# Mutating an Antibody Fv Against a DUF3887 Protein

The target was a DUF3887 domain-containing protein from Acetobacteraceae.

Target sequence: MKKLMCAGLTMAALTMVGLPAARAATSETALATTDMKQMLGAIAHPDYSAFVAPASDGFKASVDSKKFEAQAQIIDSKIPLAQPYSVKFITTQKVGQFINYIFEVTLHNGDQVLTSLNLDAGKVAGFHLL

Starting Fv, with its heavy chain (HC) and light chain (LC) each numbered sequentially: VH: QVQLVQSGAEVKKPGSSVKVSCKASGYTFRFYAISWVRQAPGQGLEYLGYIVAGVGITNYNEKFKGRVTITADKSTSTAYMELSSLRSEDTAVYYCARQEPFKPPSGGLDVWGQGTMVTVSS VL: DVVMTQSPLSLPVTLGQPASISCRSSQSLEDLFGNNLLNWFQQRPGQSPRRLIYKASNRASGVPDRFSGSGSGTDFTLKISRVEAEDVGVYYCMQYFLQPHTFGQGTKLEIK

Co-folded model of the target and the binder:
């Protein structure tokens, strides 16, 4: 299944009048936003377990726990996530079978970076910094 | 099939500005970054910055910040690089190159334009 | 900025013989996933750069298999197993892990 977001979804316990696909997309967007915030926080104050907690087993296997802190510190030297920042959902991008959720991260000095993640069965299967 | 076609060569005087265009075809323009790289005669490659076409977010090499402006027009699938306050040392070939910022695996700068010679002379 | 240092800067090679180009970075290019974010480009005389290698060791589509990349962390190598006349040009490494992206000085390959 390419995504759980469904144009024309049926109702469950609530009258899904009008826009079941929009509600499903909003729910996955909220999950993706929560996961993005957690994963950025786990880079800012390096924490491997917190970084991979929302992720699929395949994603977790792709991140070397022994090197994570050193690599996060390198990232933080150019993208200072230990200072206050905000995360804003921008849009989605279909990439083959996956949906990328694209975010704008506004850093404490006003600089902006783009980040993305994708979900597979509600778990993070990809994460990218520009 | 994926193609970046740049505007023609330019001869400019010191203190003026130049704007180079980069027309993209054969892919979904809004999901890629367009990077700009220059090469002075007989010299190596130097990175200027990028724009992510769909959202308009830019990043500039600090060396050029304040003089370089990178823009994109989604309706024409065209990116632009403008360099102001030109000096003789800005004489170079200017390249645009594509990068996929959000699709693993990242391939870096995968497709290059043909280059645009900018000559700055009195 | 990440400094990229290539050696040699000039590489005369006999046709049919191997060639090897070194690229060293001032810091690790390894991302959170163990990928080394390094390109190798070929620039033939009068042409724009062409991507040969991405992620340090992955050959780009359409690139002959006599080109190979290797290395990790800070030390990288491009190899050409048997140099052909069409391989004349300048070869650049580029890191794309941290902004600004930075290039090595280039290695000019010539047939001797």
């Amino acid at each position: 299944m390419k995504k759980l977001m469904c144009a024309g979804l049926t109702m469950a316990a609530l009258t899904m009048v009008g826009l079941p696909a929009a509600r499903a997309a909003t729910s996955e967007t909220a999950l993706a936003t929560t996961d993005m915030k957690q994963m950025l926080g786990a880079i800012a104050h390096p924490d491997y377990s917190a970084f991979v907690a929302p992720a699929s087993d395949g994603f977790k296997a792709s991140v070397d726990s022994k090197k994570f802190e050193a690599q996060a510190q390198i990232i933080d030297s150019k993208i200072p996530l230990a200072q206050p920042y905000s995360v804003k959902f921008i849009t989605t991008q279909k990439v083959g079978q996956f949906i990328n959720y694209i975010f704008e991260v506004t850093l404490h000095n006003g600089d902006q970076v783009l980040t993305s993640l994708n979900l597979d069965a509600g778990k993070v299967a990809g994460f990218h910094l520009l | 099939q994926v193609q970046l076609v740049q505007s023609g060569a330019e001869v400019k005087k010191p203190g003026s500005s130049v704007k180079v265009s980069c027309k993209a075809s054969g892919y979904t323009f809004r999901f890629y970054a367009i990077s700009w790289v220059r090469q002075a005669p007989g010299q190596g490659l130097e990175y200027l910055g990028y724009i992510v076409a769909g959202v308009g977010i830019t990043n500039y090499n600090e060396k050029f910040k304040g003089r370089v402006t990178i823009t994109a027009d989604k309706s024409t699938s065209t990116a632009y690089m403008e360099l102001s306050s030109l000096r003789s040392e800005d004489t170079a070939v200017y390249y645009c190159a594509r990068q996929e910022p959000f699709k693993p695996p990242s391939g870096g700068l995968d497709v290059w334009g043909q280059g645009t010679m900018v000559t700055v002379s009195s | 900025d990440v400094v990229m240092t290539q050696s040699p800067l000039s590489l005369p090679v006999t046709l049919g013989q191997p060639a090897s180009i070194s690229c060293r970075s001032s810091q690790s290019l390894e991302d959170l996933f163990g990928n080394n974010l390094l390109n190798w480009f070929q620039q033939r005389p009068g042409q724009s750069p062409r991507r040969l290698i991405y992620k340090a060791s992955n050959r780009a589509s359409g690139v002959p298999d006599r080109f190979s990349g290797s290395g990790s962390g800070t030390d990288f190598t491009l190899k050409i197993s048997r140099v052909e006349a069409e391989d004349v040009g300048v070869y650049y490494c580029m890191q794309y892990f941290l902004q600004p992206h930075t290039f090595g000085q280039g290695t000019k390959l010539e047939i001797k």

All structures and binding effects described here were predicted by computation, and none was measured experimentally.

## 1. HC P104L

The starting Fv was the first template. Its HC Pro104, which lay in CDR-H3 against target His128, was changed to leucine. Computed binding went down. Leucine found no lasting partner, suggesting that the proline ring helped shape the loop for contact.

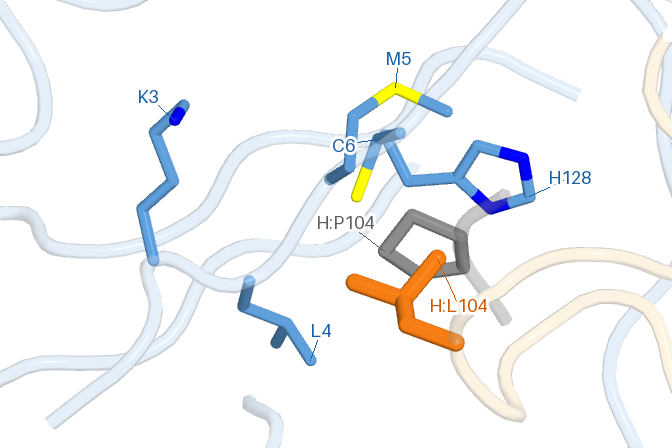
HC P104L with target His128 and Lys3 to Cys6, showing the old side chain in gray, the new one in orange and target residues in blue. The close-ups each come from a single predicted structure, whose polar contacts are dashed; the text counts only contacts that most of the models share.

## 2. LC Q99D

Aspartate replaced LC Gln99, a CDR-L3 residue whose backbone hydrogen-bonded to target Lys78. The mutation was predicted to be deleterious. That bond survived, but the new charge formed no salt bridge, and LC Asp31 lost its backbone bond to target Gln71. The cost may therefore have been indirect.

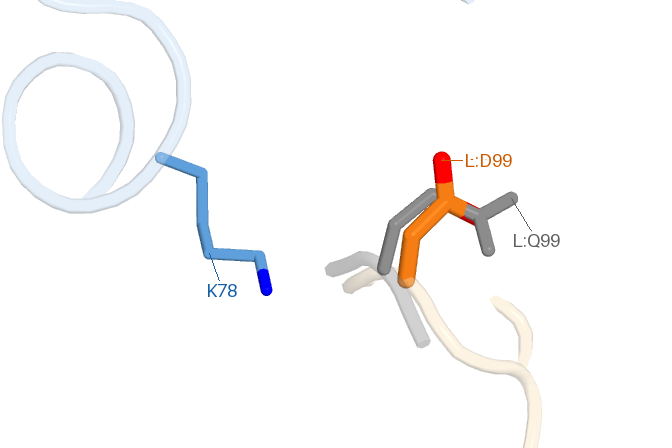
LC Q99D with target Lys78.

## 3. HC P104E + LC L32I

This candidate changed HC Pro104, beside target His128, and LC Leu32, which reached from CDR-L1 among the target's helical residues Ile43, Phe51, Phe68, Gln71 and Ile75. The pair was predicted to diminish binding. Glutamate made no stable contact, and isoleucine lost touch with target Ile43 and Ile75, perhaps because it branches closer to the backbone. Either mutation could have been responsible.

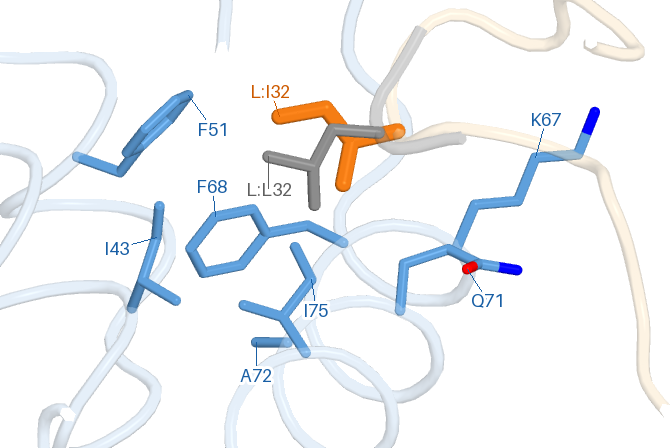
LC L32I among target Ile43, Phe51, Phe68, Gln71 and Ile75.

## 4. HC F102W + LC E30D

HC Phe102, here enlarged to tryptophan, rested on the target's strand residues Ile102, Leu114 and Ser116 and made a backbone hydrogen bond to target Asn100. LC Glu30, shortened to aspartate, formed a salt bridge with target Lys67. Computed binding fell.

Tryptophan gained a hydrogen bond to target Gln93 but gave up Asn100 and Ser116. Aspartate kept the salt bridge and took over the backbone bond to target Gln71 from LC Asp31. The larger ring may have fitted poorly, although its effect was not isolated.

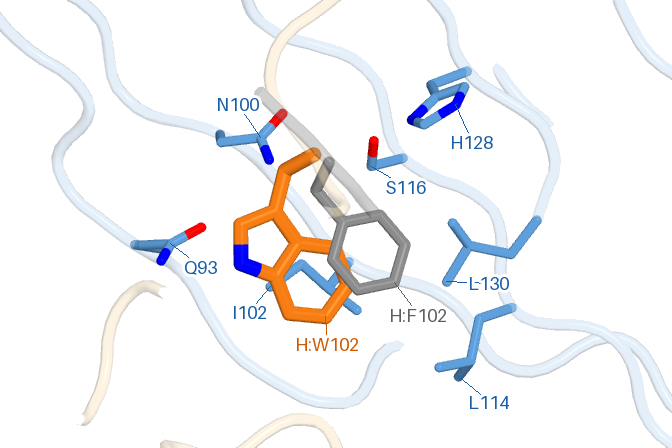
HC F102W with target Gln93, Asn100, Ile102, Leu114 and Ser116.

## 5. LC Q99F

LC Gln99, the backbone partner of target Lys78, next became phenylalanine. This was predicted to diminish binding. The hydrogen bond disappeared, as did the contact between HC Tyr50 and target Leu130. Like aspartate, the ring seemed to disturb contacts beyond its own position.

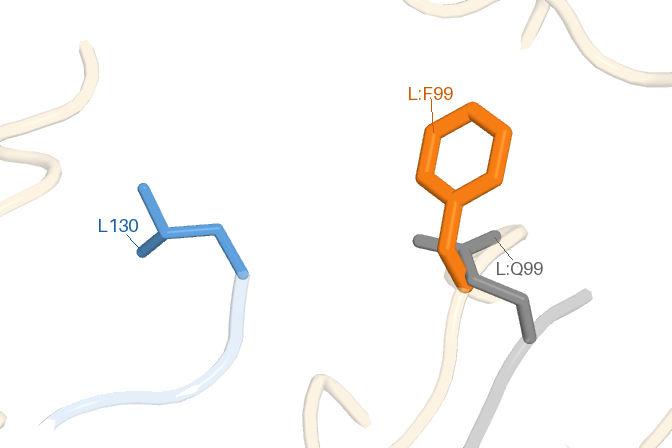
LC Q99F with target Leu130.

## 6. LC F33Q

Glutamine replaced LC Phe33 in CDR-L1, where the ring had touched target Phe59, Ser62, Val63 and Phe127. The mutation was predicted to be beneficial, and this candidate became the template. Glutamine stayed against target Phe59 and hydrogen-bonded to the backbone of target Phe127. Satisfying a polar group on that strand probably outweighed the loss of some nonpolar packing.

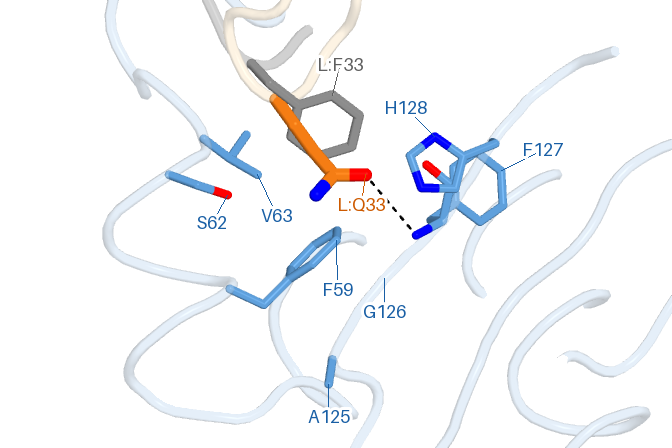
LC F33Q with target Phe59, Ser62, Val63 and Phe127.

## 7. HC F29L + HC K103L

Leucines replaced HC Phe29, which had no persistent target contact, and HC Lys103, which leaned on target Val95. The pair was predicted to be neutral and was not kept. HC Leu29 made no contact either, and HC Leu103 only grazed the target. The Fv shifted, bringing HC Phe31 against target Thr91 and Ile102, so gains and losses may have cancelled.

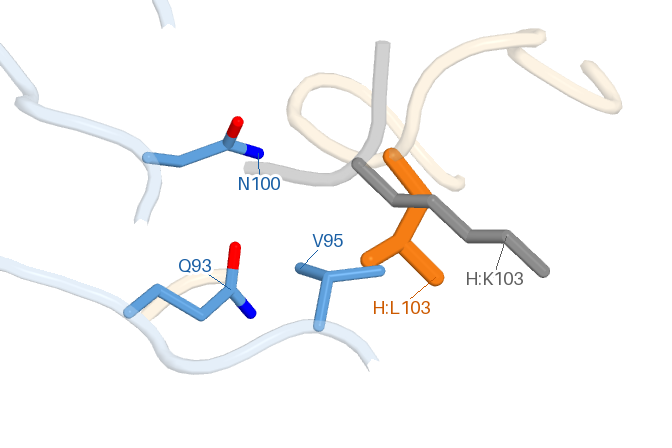
HC K103L with target Gln93, Val95 and Asn100.

## 8. LC E30D + LC D31T + LC Q33N

Three CDR-L1 residues changed together: LC Glu30, paired with target Lys67; LC Asp31, whose backbone bonded to target Gln71; and LC Gln33, which engaged target Phe59 and Phe127. Computed binding dropped sharply. The Fv could not be placed reliably on the target, so no new contacts could explain the loss or single out a mutation.

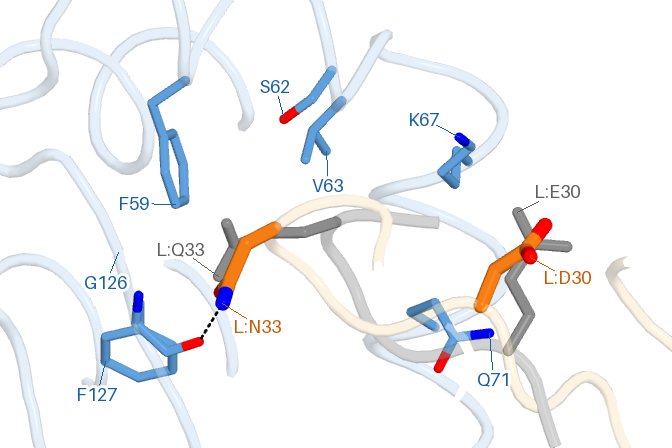
LC Q33N and LC E30D with target Phe59, Lys67, Gln71 and Phe127.

## 9. HC F29L + HC Q99R

HC F29L returned, now with arginine in place of HC Gln99 in CDR-H3. Neither original residue touched the target consistently. The combination was predicted to boost binding, and both mutations entered the template.

HC Leu29 still had no partner, and HC Arg99 merely brushed target Leu130. Elsewhere, HC Lys65 formed a salt bridge with target Asp111, and HC Phe102 regained a contact with target Leu114 that it had lost in candidate 6. The benefit was probably indirect and could not be assigned to either mutation alone.

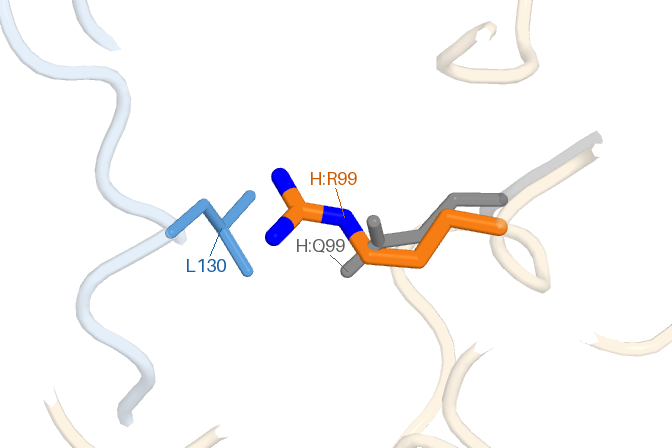
HC Q99R with target Leu130.

## 10. HC F31L + HC S106A + LC L29V

Of the residues changed here, HC Phe31 in CDR-H1 lay against target Gln93, while HC Ser106 and LC Leu29 had no regular target partner. Computed binding went up, and all three mutations were carried forward.

HC Leu31 touched both Thr91 and Gln93 of the target. Its neighbor HC Arg30 gained hydrogen bonds to target Thr91 and the backbone of target Thr92. A smaller side chain may have let CDR-H1 settle against this strand, though the other two mutations could also have contributed.

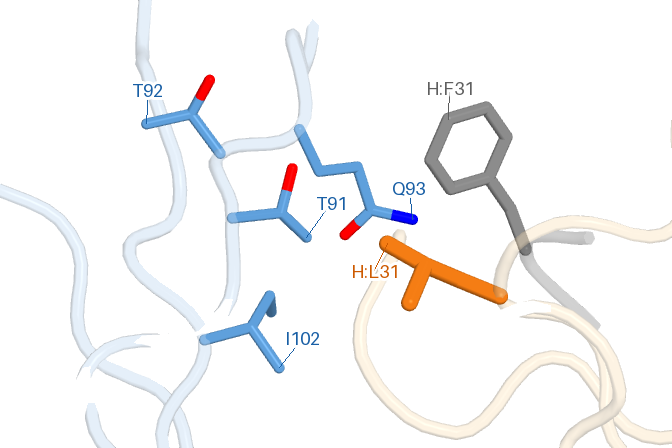
HC F31L with target Thr91, Thr92, Gln93 and Ile102.

## 11. LC D31K

Lysine reversed the charge of LC Asp31, which met target Gln71 through its backbone. The mutation was predicted to be strongly deleterious. No dependable arrangement of the complex emerged, leaving the cause uncertain. Aspartate may have supported the shape of CDR-L1, or a positive charge may have been unwelcome near target Lys67.

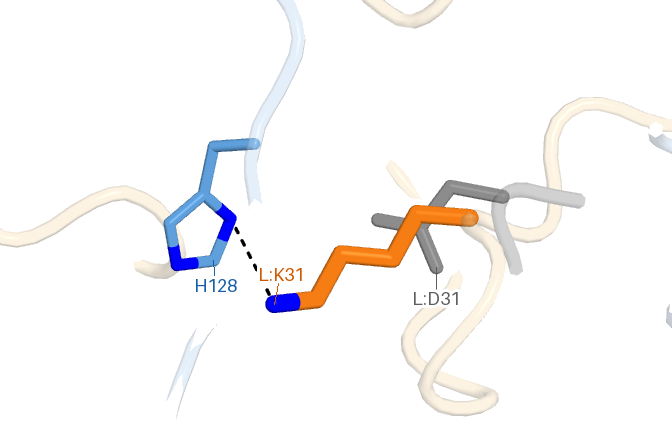
LC D31K with target His128.

## 12. HC L31Y + LC E30L

Tyrosine replaced HC Leu31, which touched target Thr91 and Gln93, and leucine replaced LC Glu30, the partner of target Lys67. Together they lowered computed binding. Tyrosine added a contact with target Ile102, but HC Arg30 lost its bond to target Thr92. LC Leu30 made a backbone bond to target Gln71 and could form no salt bridge. Either lost polar interaction might explain the decline.

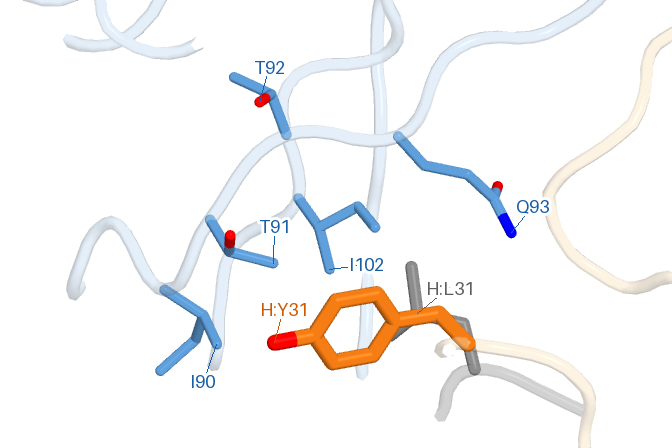
HC L31Y with target Thr91, Thr92, Gln93 and Ile102.

## 13. HC E100L + LC L32I

HC Glu100, which hydrogen-bonded from CDR-H3 to target Gln93, became leucine, while LC Leu32 among the target helices again became isoleucine. The predicted effect was deleterious. HC Leu100 had no lasting contact, and LC Ile32 exchanged target Gln71 for Val63. CDR-H1 also lost packing against target Thr91. The missing hydrogen bond and the altered branching were both plausible causes.

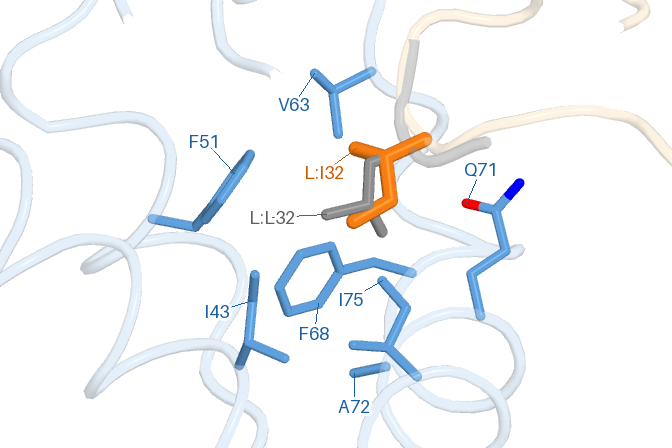
LC L32I among target Ile43, Phe51, Val63, Phe68 and Ile75.

## 14. LC L32Y

LC Leu32, nestled among target Ile43, Phe51, Phe68, Gln71 and Ile75, was changed to tyrosine. Computed binding fell steeply. Tyrosine kept those neighbors and added target Phe127, while HC Tyr50 and HC Phe102 parted from target Leu130 and Thr115, respectively. The local contacts did not explain so large a loss, but a bulky ring bearing a hydroxyl may have suited this mostly nonpolar pocket poorly.

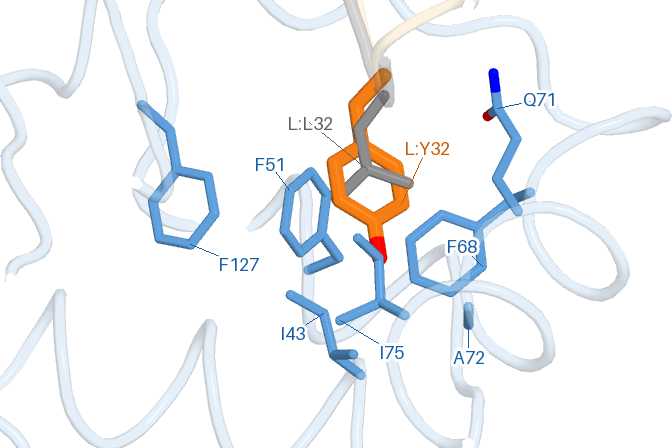
LC L32Y among target Ile43, Phe51, Phe68, Ile75 and Phe127.

## 15. LC E30G + LC D31A

Small residues replaced LC Glu30 and LC Asp31, the respective partners of target Lys67 and Gln71. The pair was predicted to diminish binding greatly. The salt bridge vanished, glycine took up the backbone bond to target Gln71, and alanine scarcely reached that residue. Lost negative charge and a more flexible loop may both have mattered.

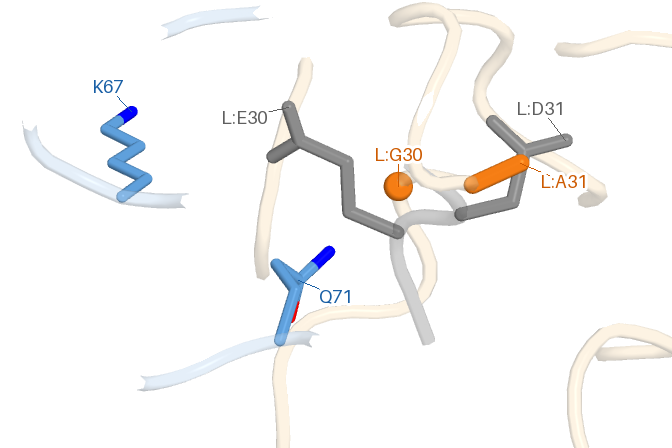
LC E30G and LC D31A with target Lys67 and Gln71.

## The final design and what the target favored

Candidate 10 was the best overall, with predicted binding far better than that of the starting Fv. It carried HC F29L + HC F31L + HC Q99R + HC S106A + LC L29V + LC F33Q.

Final sequence: VH: QVQLVQSGAEVKKPGSSVKVSCKASGYTLRLYAISWVRQAPGQGLEYLGYIVAGVGITNYNEKFKGRVTITADKSTSTAYMELSSLRSEDTAVYYCARREPFKPPAGGLDVWGQGTMVTVSS VL: DVVMTQSPLSLPVTLGQPASISCRSSQSVEDLQGNNLLNWFQQRPGQSPRRLIYKASNRASGVPDRFSGSGSGTDFTLKISRVEAEDVGVYYCMQYFLQPHTFGQGTKLEIK

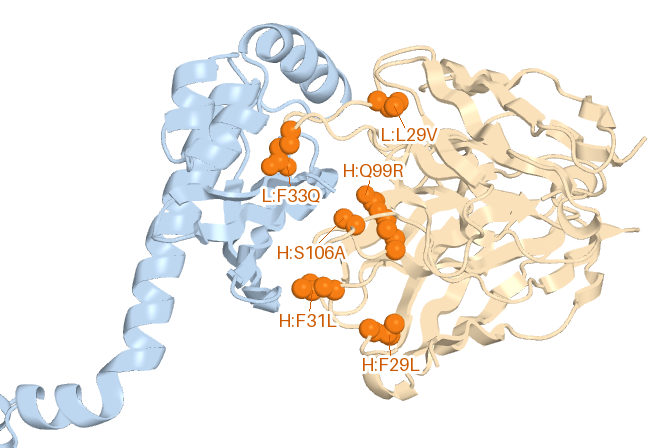
The final complex, with the target in pale blue, the Fv in pale orange and side chains that differ from the start as orange spheres.

On the target's helices, the predictions favored leucine at LC 32 in the nonpolar pocket, preceded by acidic LC Glu30 and Asp31 near target Lys67 and Gln71. Glutamine at LC 33, reaching the backbone of target Phe127, gave the only predicted gain traced to a single mutation. LC Phe97 and Leu98 covered target Ile74, Ile75 and Lys78, and glutamine was preferred at LC 99.

On the target's strands, the favored design set nonpolar HC Val52, Val55, Ile57 and Phe102 around target Leu114, with proline retained at HC 104. Hydrogen bonds from HC Arg30 and Glu100, alongside the aliphatic HC Leu31, engaged target Thr91 to Gln93.

The predictions argued most strongly against tyrosine at LC 32, lysine at LC 31, and replacing several polar CDR-L1 residues at once. Side chains that merely touched more of the target did not reliably raise computed binding; close fit and preserved polar interactions appeared to matter more.